# Designing a minibinder for a STAS/SEC14 domain-containing protein

The target is a STAS/SEC14 domain-containing protein from Sphingomonadaceae.

Target sequence: MPDCHYALTFRPDLRLMDVAWHRHFTVNDVAAYARACWTEFDRHGFYPGYLLRMDMSRSAIQPQNALAMFRTHFAGFPQARRIAIVTASALARLQVQREMTQSYLQIFDRADTAFAWLTQDVAAVA

Starting binder sequence: QSRFWDLFDRMNAVAEKLSKSKSKTARAVAAEFYRLRPRFKKMIEEEPEDPELRALLEAALEVMEAAQ

Structure prediction before any mutation:
Amino acid sequence: MPDCHYALTFRPDLRLMDVAWHRHFTVNDVAAYARACWTEFDRHGFYPGYLLRMDMSRSAIQPQNALAMFRTHFAGFPQARRIAIVTASALARLQVQREMTQSYLQIFDRADTAFAWLTQDVAAVA
Amino acid sequence: QSRFWDLFDRMNAVAEKLSKSKSKTARAVAAEFYRLRPRFKKMIEEEPEDPELRALLEAALEVMEAAQ
């Protein structure tokens, strides 16, 4: 079973990597999480230009040492076409804005509005 | 007494400045800190030597200082 501090789901039908964080990460947690992301990304046949939802609505901000580990372990991770972050926390919003500067990233208060934004092109086709 | 209480005191001082800021973002950060403050206090009381807690509090303070 997946670890209780995150959920990781791939939706190939939508080219969506769907992530939820349930709490802050320790340094060791980040290493294990990153390995799962790299492995499952490849196993599901994903490649650059996918959609990413990161639901941080249940997690607090991340500690400094975890942020350093995220930067290290995700260096070179394939680039998403859109990144939707889910959080209603002002602290988490600012932390994300300082750590993630991609122009294709937006922050949403709710998971459903994030999903709609990510899949707008898919919905238009359907 | 612990270094966590020093960090906590600094966070309180920054939050007071943010709460009086003309910036809506700064005031929102202060408001969130105030909502989380009892939880932070309880965590410090329960795990006063936890290095992961220190890293979390330092991250929070850094974000709060950036909002000034």

All structures and outcomes here are computed rather than measured, and real binding may differ.

## Helices 2 and 3 along the target surface

Leu56, in the binder's helix 3, packs against target Ile61 and Pro63. What does Leu56Arg do to the predicted strength of the complex? It weakens it. The arginine only grazes target Ala60, suggesting that a long, charged side chain is a poor replacement on this nonpolar patch.

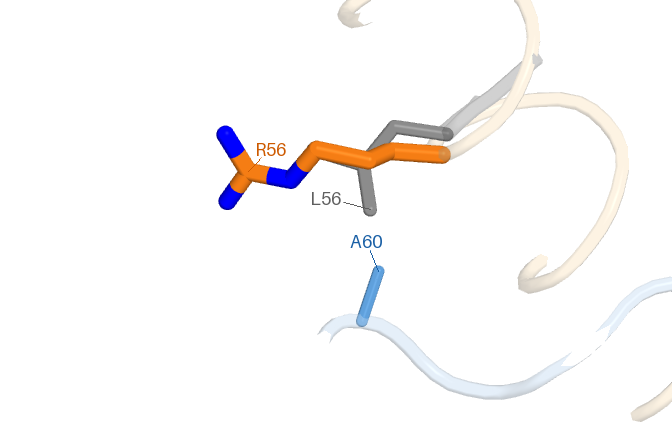
Leu56Arg near target Ala60, with the old binder laid onto the new pose, the old side chain gray, the new one orange and target residues blue. Throughout, dashed lines are the polar contacts of just the one model drawn; the text goes by what most predictions agree on, which may be fewer bonds.

Neighboring binder Ala55 rests on target Pro63 and shares a backbone hydrogen bond with Gln64. Which way does predicted binding move with Ala55Leu? Neither way. Leucine trades those contacts for packing against target Asn65, apparently an even exchange.

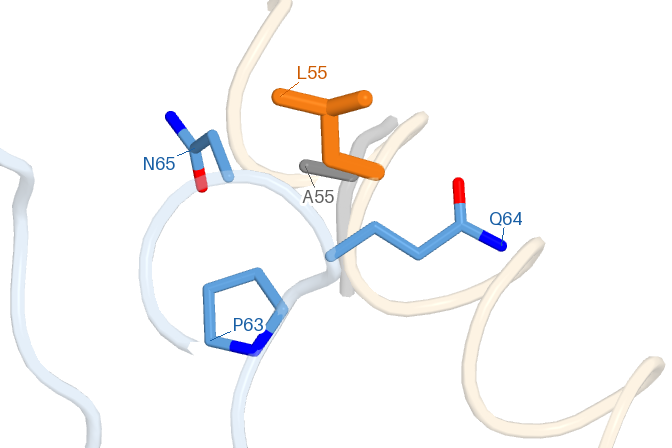
Ala55Leu with target Pro63, Gln64 and Asn65.

Binder Glu32, in helix 2, hydrogen-bonds to target Ser89 and the backbone of Ala90 and Leu91. In helix 3, Glu58 brushes target Gln64, while Glu62 hydrogen-bonds to it and forms a salt bridge with Arg98. Do Glu32Met, Glu58Gln and Glu62Arg together make the modelled association less stable? Yes, much less, and no reliable pose emerges. Lost hydrogen bonds or repulsion from target Arg98 could contribute, but the effects cannot be separated.

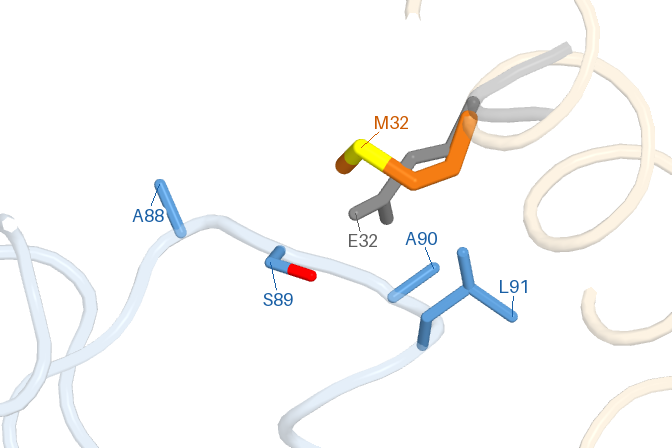
Glu32Met near target Ala88 to Leu91, with the variant laid onto the earlier design's pose.

Glu52, in binder helix 3, packs on target Thr26 and hydrogen-bonds to Asn65. Would a Glu52Thr variant be expected to hold on more firmly? No, about as firmly as before. Threonine only skims target His24, Thr26 and Pro63, so the glutamate's contacts seem dispensable in this design.

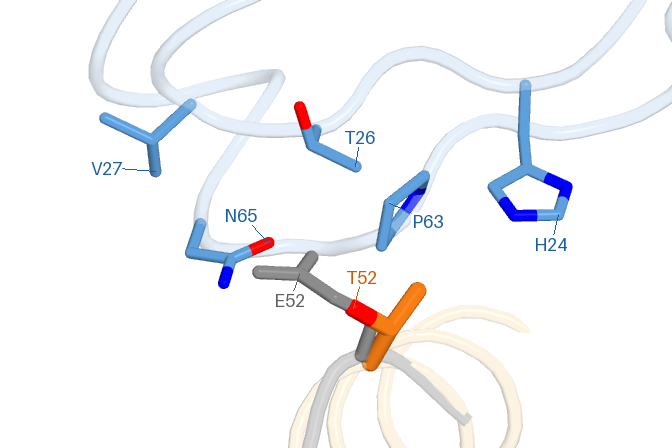
Glu52Thr with target His24, Thr26, Val27, Pro63 and Asn65.

Binder Val29, in helix 2, packs against target Ala90 and Leu91. Binder Leu56 lies on target Ile61 and Pro63, and binder Ala60 just reaches Ile61 and Leu91. How do Val29Thr, Leu56Phe and Ala60Gln affect the complex's predicted strength? They weaken it greatly, leaving its arrangement uncertain. Added polarity or bulk may disturb the nonpolar packing, though no single substitution can be blamed.

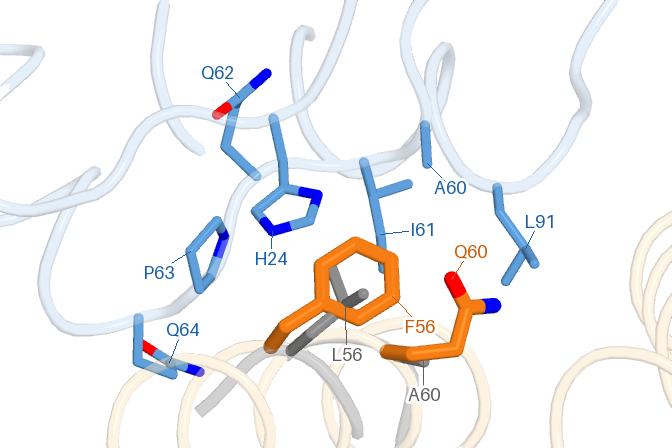
Leu56Phe and Ala60Gln near target Ile61, Pro63 and Leu91, with the variant laid onto the earlier design's pose.

## Helix 3 and the target's Ile61–Asn65 stretch

Binder Ala59 sits against target Pro63. In which direction does Ala59Ile shift predicted binding? Sharply downward, with no dependable placement of the binder. The helix probably lies too close to the target here to admit a branched side chain.

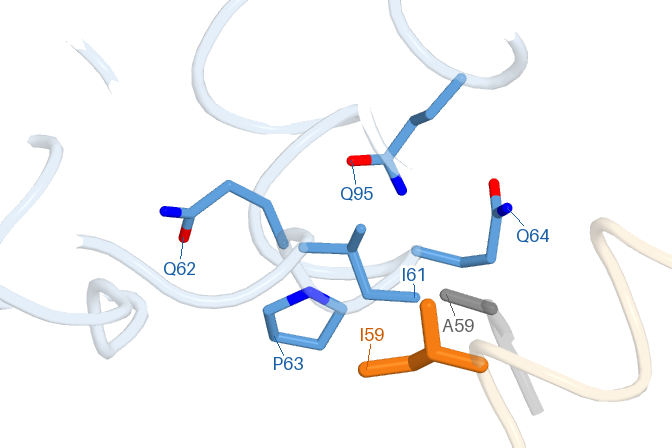
Ala59Ile with target Ile61 to Gln64 and Gln95.

Binder Leu56 and Ala59 both contact target Pro63, while Ala67, near the end of helix 3, grazes Leu94. Is the modelled association less stable with Leu56Ile, Ala59Leu and Ala67Ser? Yes, far less, and the pose is again unresolved. Crowding at binder position 59 would fit the previous result, but this variant does not isolate it.

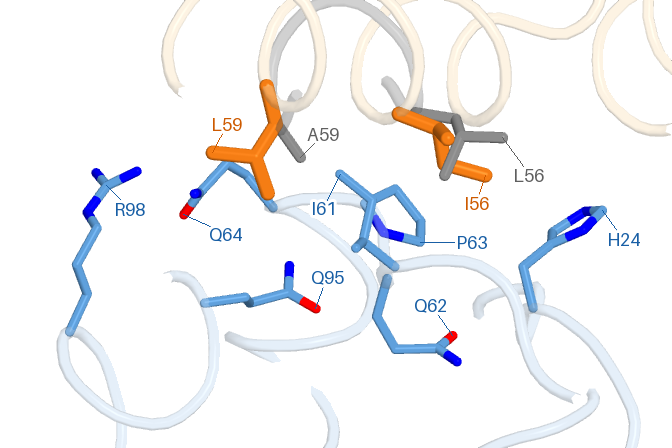
Ala59Leu and Leu56Ile near target Ile61, Pro63 and Gln64.

Binder Ala60 makes only glancing contact with target Ile61 and Leu91. Would Ala60Leu give a firmer predicted grip? No, much the same. Leucine does pack against both residues, so there seems to be room, but the extra contact brings no evident benefit.

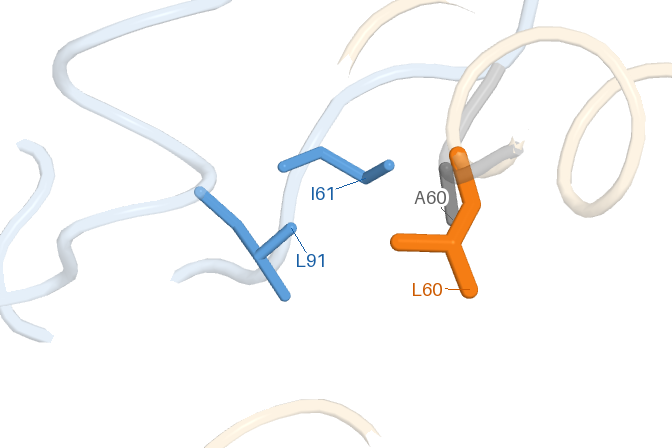
Ala60Leu with target Ile61 and Leu91.

The current lead is still the starting design, with Ala55 against target Pro63 and bonded to the Gln64 backbone. What does Ala55Ser do to the computed strength of the complex? It strengthens it greatly. Serine keeps that bond, adds hydrogen bonds to the backbone of target Gln64 and Asn65, and also bonds to and packs against Asn65 itself. A small hydroxyl group likely suits these closely spaced polar partners. This variant becomes the current lead.

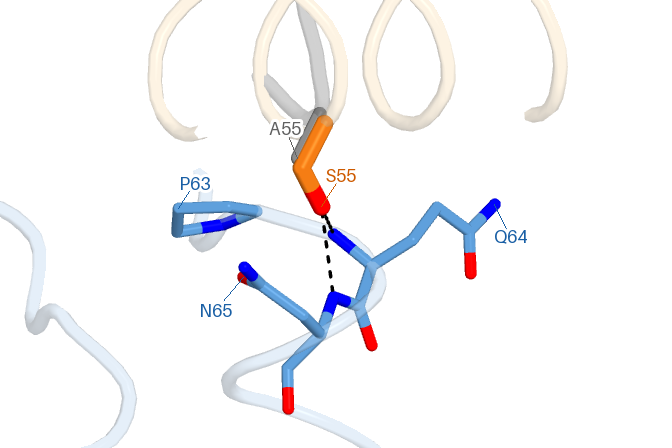
Ala55Ser with target Pro63, Gln64 and Asn65.

## The target's Leu91–Arg98 face and binder helix 1

Val63, in binder helix 3, nestles against target Leu91, Leu94 and Gln95. Which way does Val63Tyr move predicted binding? Steeply downward. Tyrosine keeps target Leu94 and Gln95, reaches Arg98 and hydrogen-bonds to Glu99, but leaves Leu91. Binder Ser55 also stops packing on target Asn65, and binder Ala66 on Arg98, suggesting that the large ring displaces the helix.

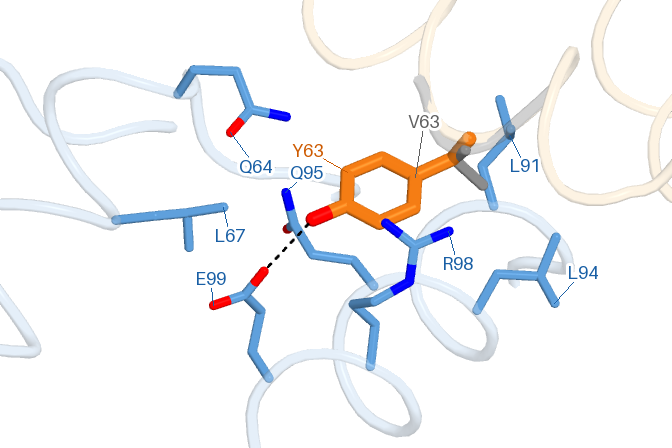
Val63Tyr with target Leu91, Leu94, Gln95, Arg98 and Glu99.

Asp6, in binder helix 1, has no lasting contact with the target. Does Asp6Arg destabilize the modelled association? No, stability is about the same. Arginine finds no steady partner either, so the charge reversal is probably too remote to matter.

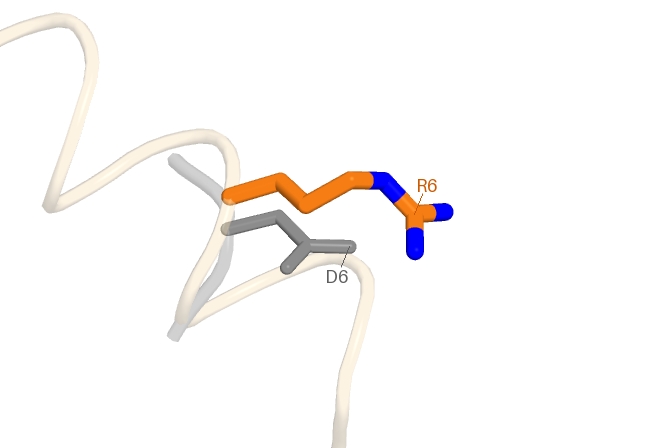
Asp6Arg, with no target residue close enough to be drawn.

## The early turns of helix 3

In the current lead, Ser55 hydrogen-bonds to target Gln64 and Asn65. Would Ser55Asn be expected to hold the target more firmly? No, less firmly. Asparagine packs against target Pro63 and Asn65 but loses the hydrogen bonds. Polarity alone seems insufficient, as the longer amide probably cannot match serine's geometry.

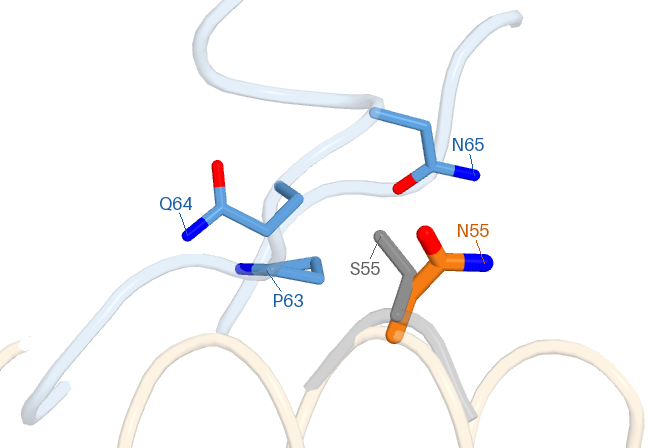
Ser55Asn with target Pro63, Gln64 and Asn65.

Binder Glu52 still contacts target Thr26 and Asn65. What does Glu52Ile do to the complex's predicted strength? It weakens it. Isoleucine merely brushes target His24, Thr26 and Pro63, and binder Ser55 loses its packing on Asn65. Threonine gave up the same glutamate contacts without cost in the starting design, so the wholly nonpolar side chain, or its effect on Ser55, may be responsible.

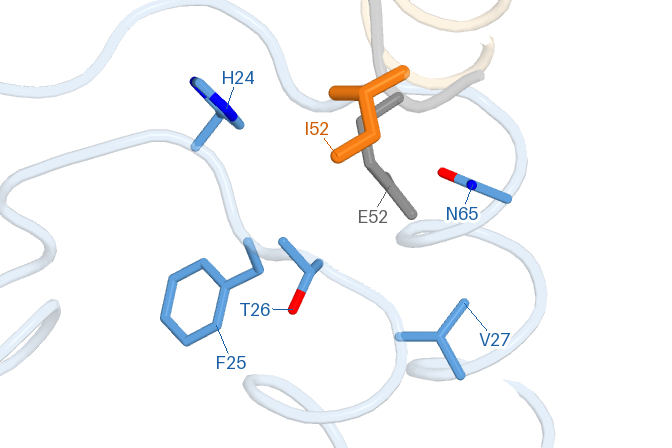
Glu52Ile with target His24 to Val27 and Asn65.

In which direction does predicted binding go when Glu52Val replaces that same glutamate? Downward. Valine makes the same faint contacts as isoleucine, while binder Ser55 gains packing on target Pro63 and binder Ala59 loses it on Gln64. Valine resembles threonine in shape, which hints that this edge prefers some polarity, although threonine was tested before Ser55 was present.

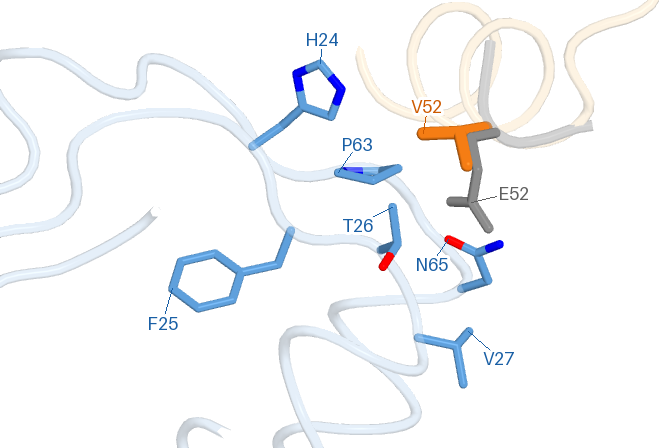
Glu52Val with target His24 to Val27, Pro63 and Asn65.

## Polar and nonpolar contacts on helices 2 and 3

Binder Glu62 hydrogen-bonds to target Gln64 and pairs with Arg98. Does Glu62Ile make the modelled association less stable? No, it becomes more stable. Isoleucine gives up both interactions and packs against target Gln64. Salt bridges exposed to water often contribute little, so nonpolar packing may be worth more here. This variant becomes the current lead, keeping Ser55.

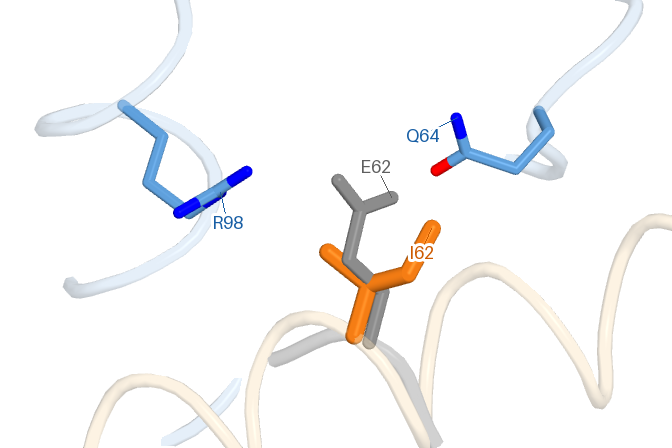
Glu62Ile with target Gln64 and Arg98.

Binder Glu32 hydrogen-bonds to target Ser89 and the Ala90 and Leu91 backbone. Would Glu32Tyr tighten the predicted hold? No, it loosens it greatly. Tyrosine still packs on target Ser89 and Leu91, but the hydrogen bonds vanish. A carboxylate is well suited to capping the free backbone NH groups at the start of a helix, which is probably its role here.

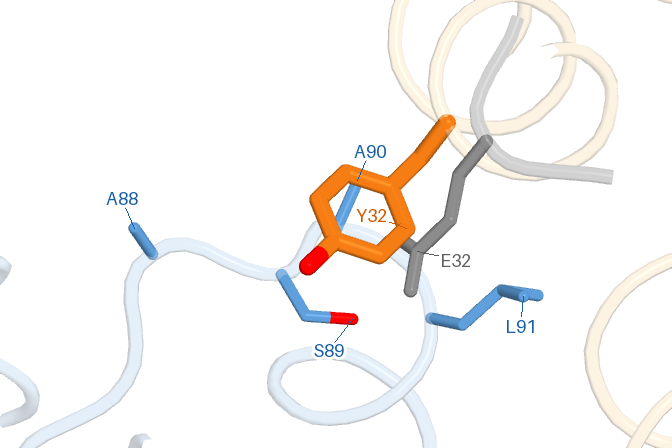
Glu32Tyr with target Ala88 to Leu91.

Binder Glu58 only brushes target Gln64. What does Glu58Tyr do to the computed strength of the complex? Nothing notable. Tyrosine makes equally light contact, suggesting that this position faces mostly solvent.

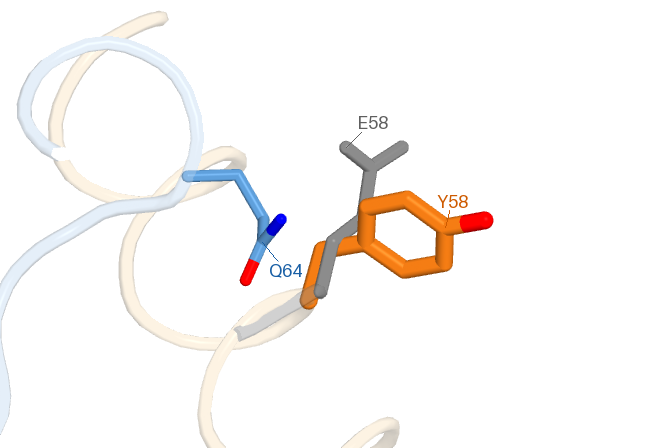
Glu58Tyr with target Gln64.

Phe40, in binder helix 2, has no steady target contact, binder Glu52 packs on target Thr26, and binder Val63 meets target Leu91, Leu94 and Gln95. Which way does predicted binding move with Phe40Tyr, Glu52Thr and Val63Ile? Upward. Tyr40 remains without a steady partner, and Thr52 skims target His24, Thr26 and Pro63. Ile63 keeps valine's contacts and adds target Ile61. Fuller packing is a plausible explanation, but the gain belongs to the three together, and all are carried forward.

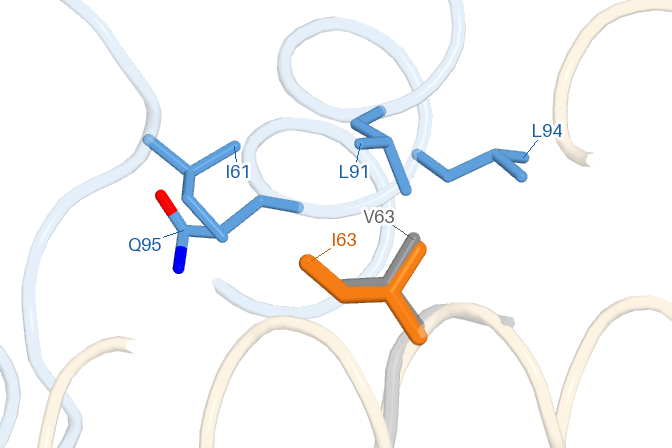
Val63Ile with target Ile61, Leu91, Leu94 and Gln95.

## What the target wants from a binder

That last variant is the best overall, carrying Phe40Tyr, Glu52Thr, Ala55Ser, Glu62Ile and Val63Ile. It is predicted to bind far better than the starting design, with a confidently modelled interface.

Final binder sequence: QSRFWDLFDRMNAVAEKLSKSKSKTARAVAAEFYRLRPRYKKMIEEEPEDPTLRSLLEAALIIMEAAQ

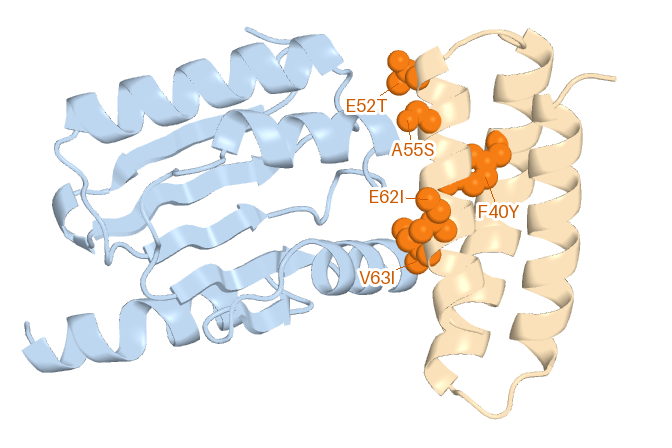
The final complex, with the target pale blue, the binder pale orange and side chains that differ from the start as orange spheres.

The predictions favor two precisely placed polar groups on the binder: glutamate at 32, bonding to target Ser89 and the Ala90–Leu91 backbone, and serine at 55, bonding to target Gln64 and Asn65.

Between them, the models favor closely fitted nonpolar packing: leucine at binder position 56 against target Ile61 and Pro63, a small alanine at 59 over Pro63, and isoleucine at 62 against Gln64. Valine or isoleucine at binder position 63 fits the target patch around Leu91 and Leu94. Binder Thr25 and Val29 also cover target Leu94 and Ala90–Leu91, respectively, though neither was varied alone.

The predictions argue against tyrosine at binder positions 32 or 63, arginine at 56, extra bulk at 59, asparagine in place of Ser55, and isoleucine or valine at 52. Binder positions 6, 58 and 60 tolerated the single substitutions tried, and the salt bridge to target Arg98 appears unnecessary.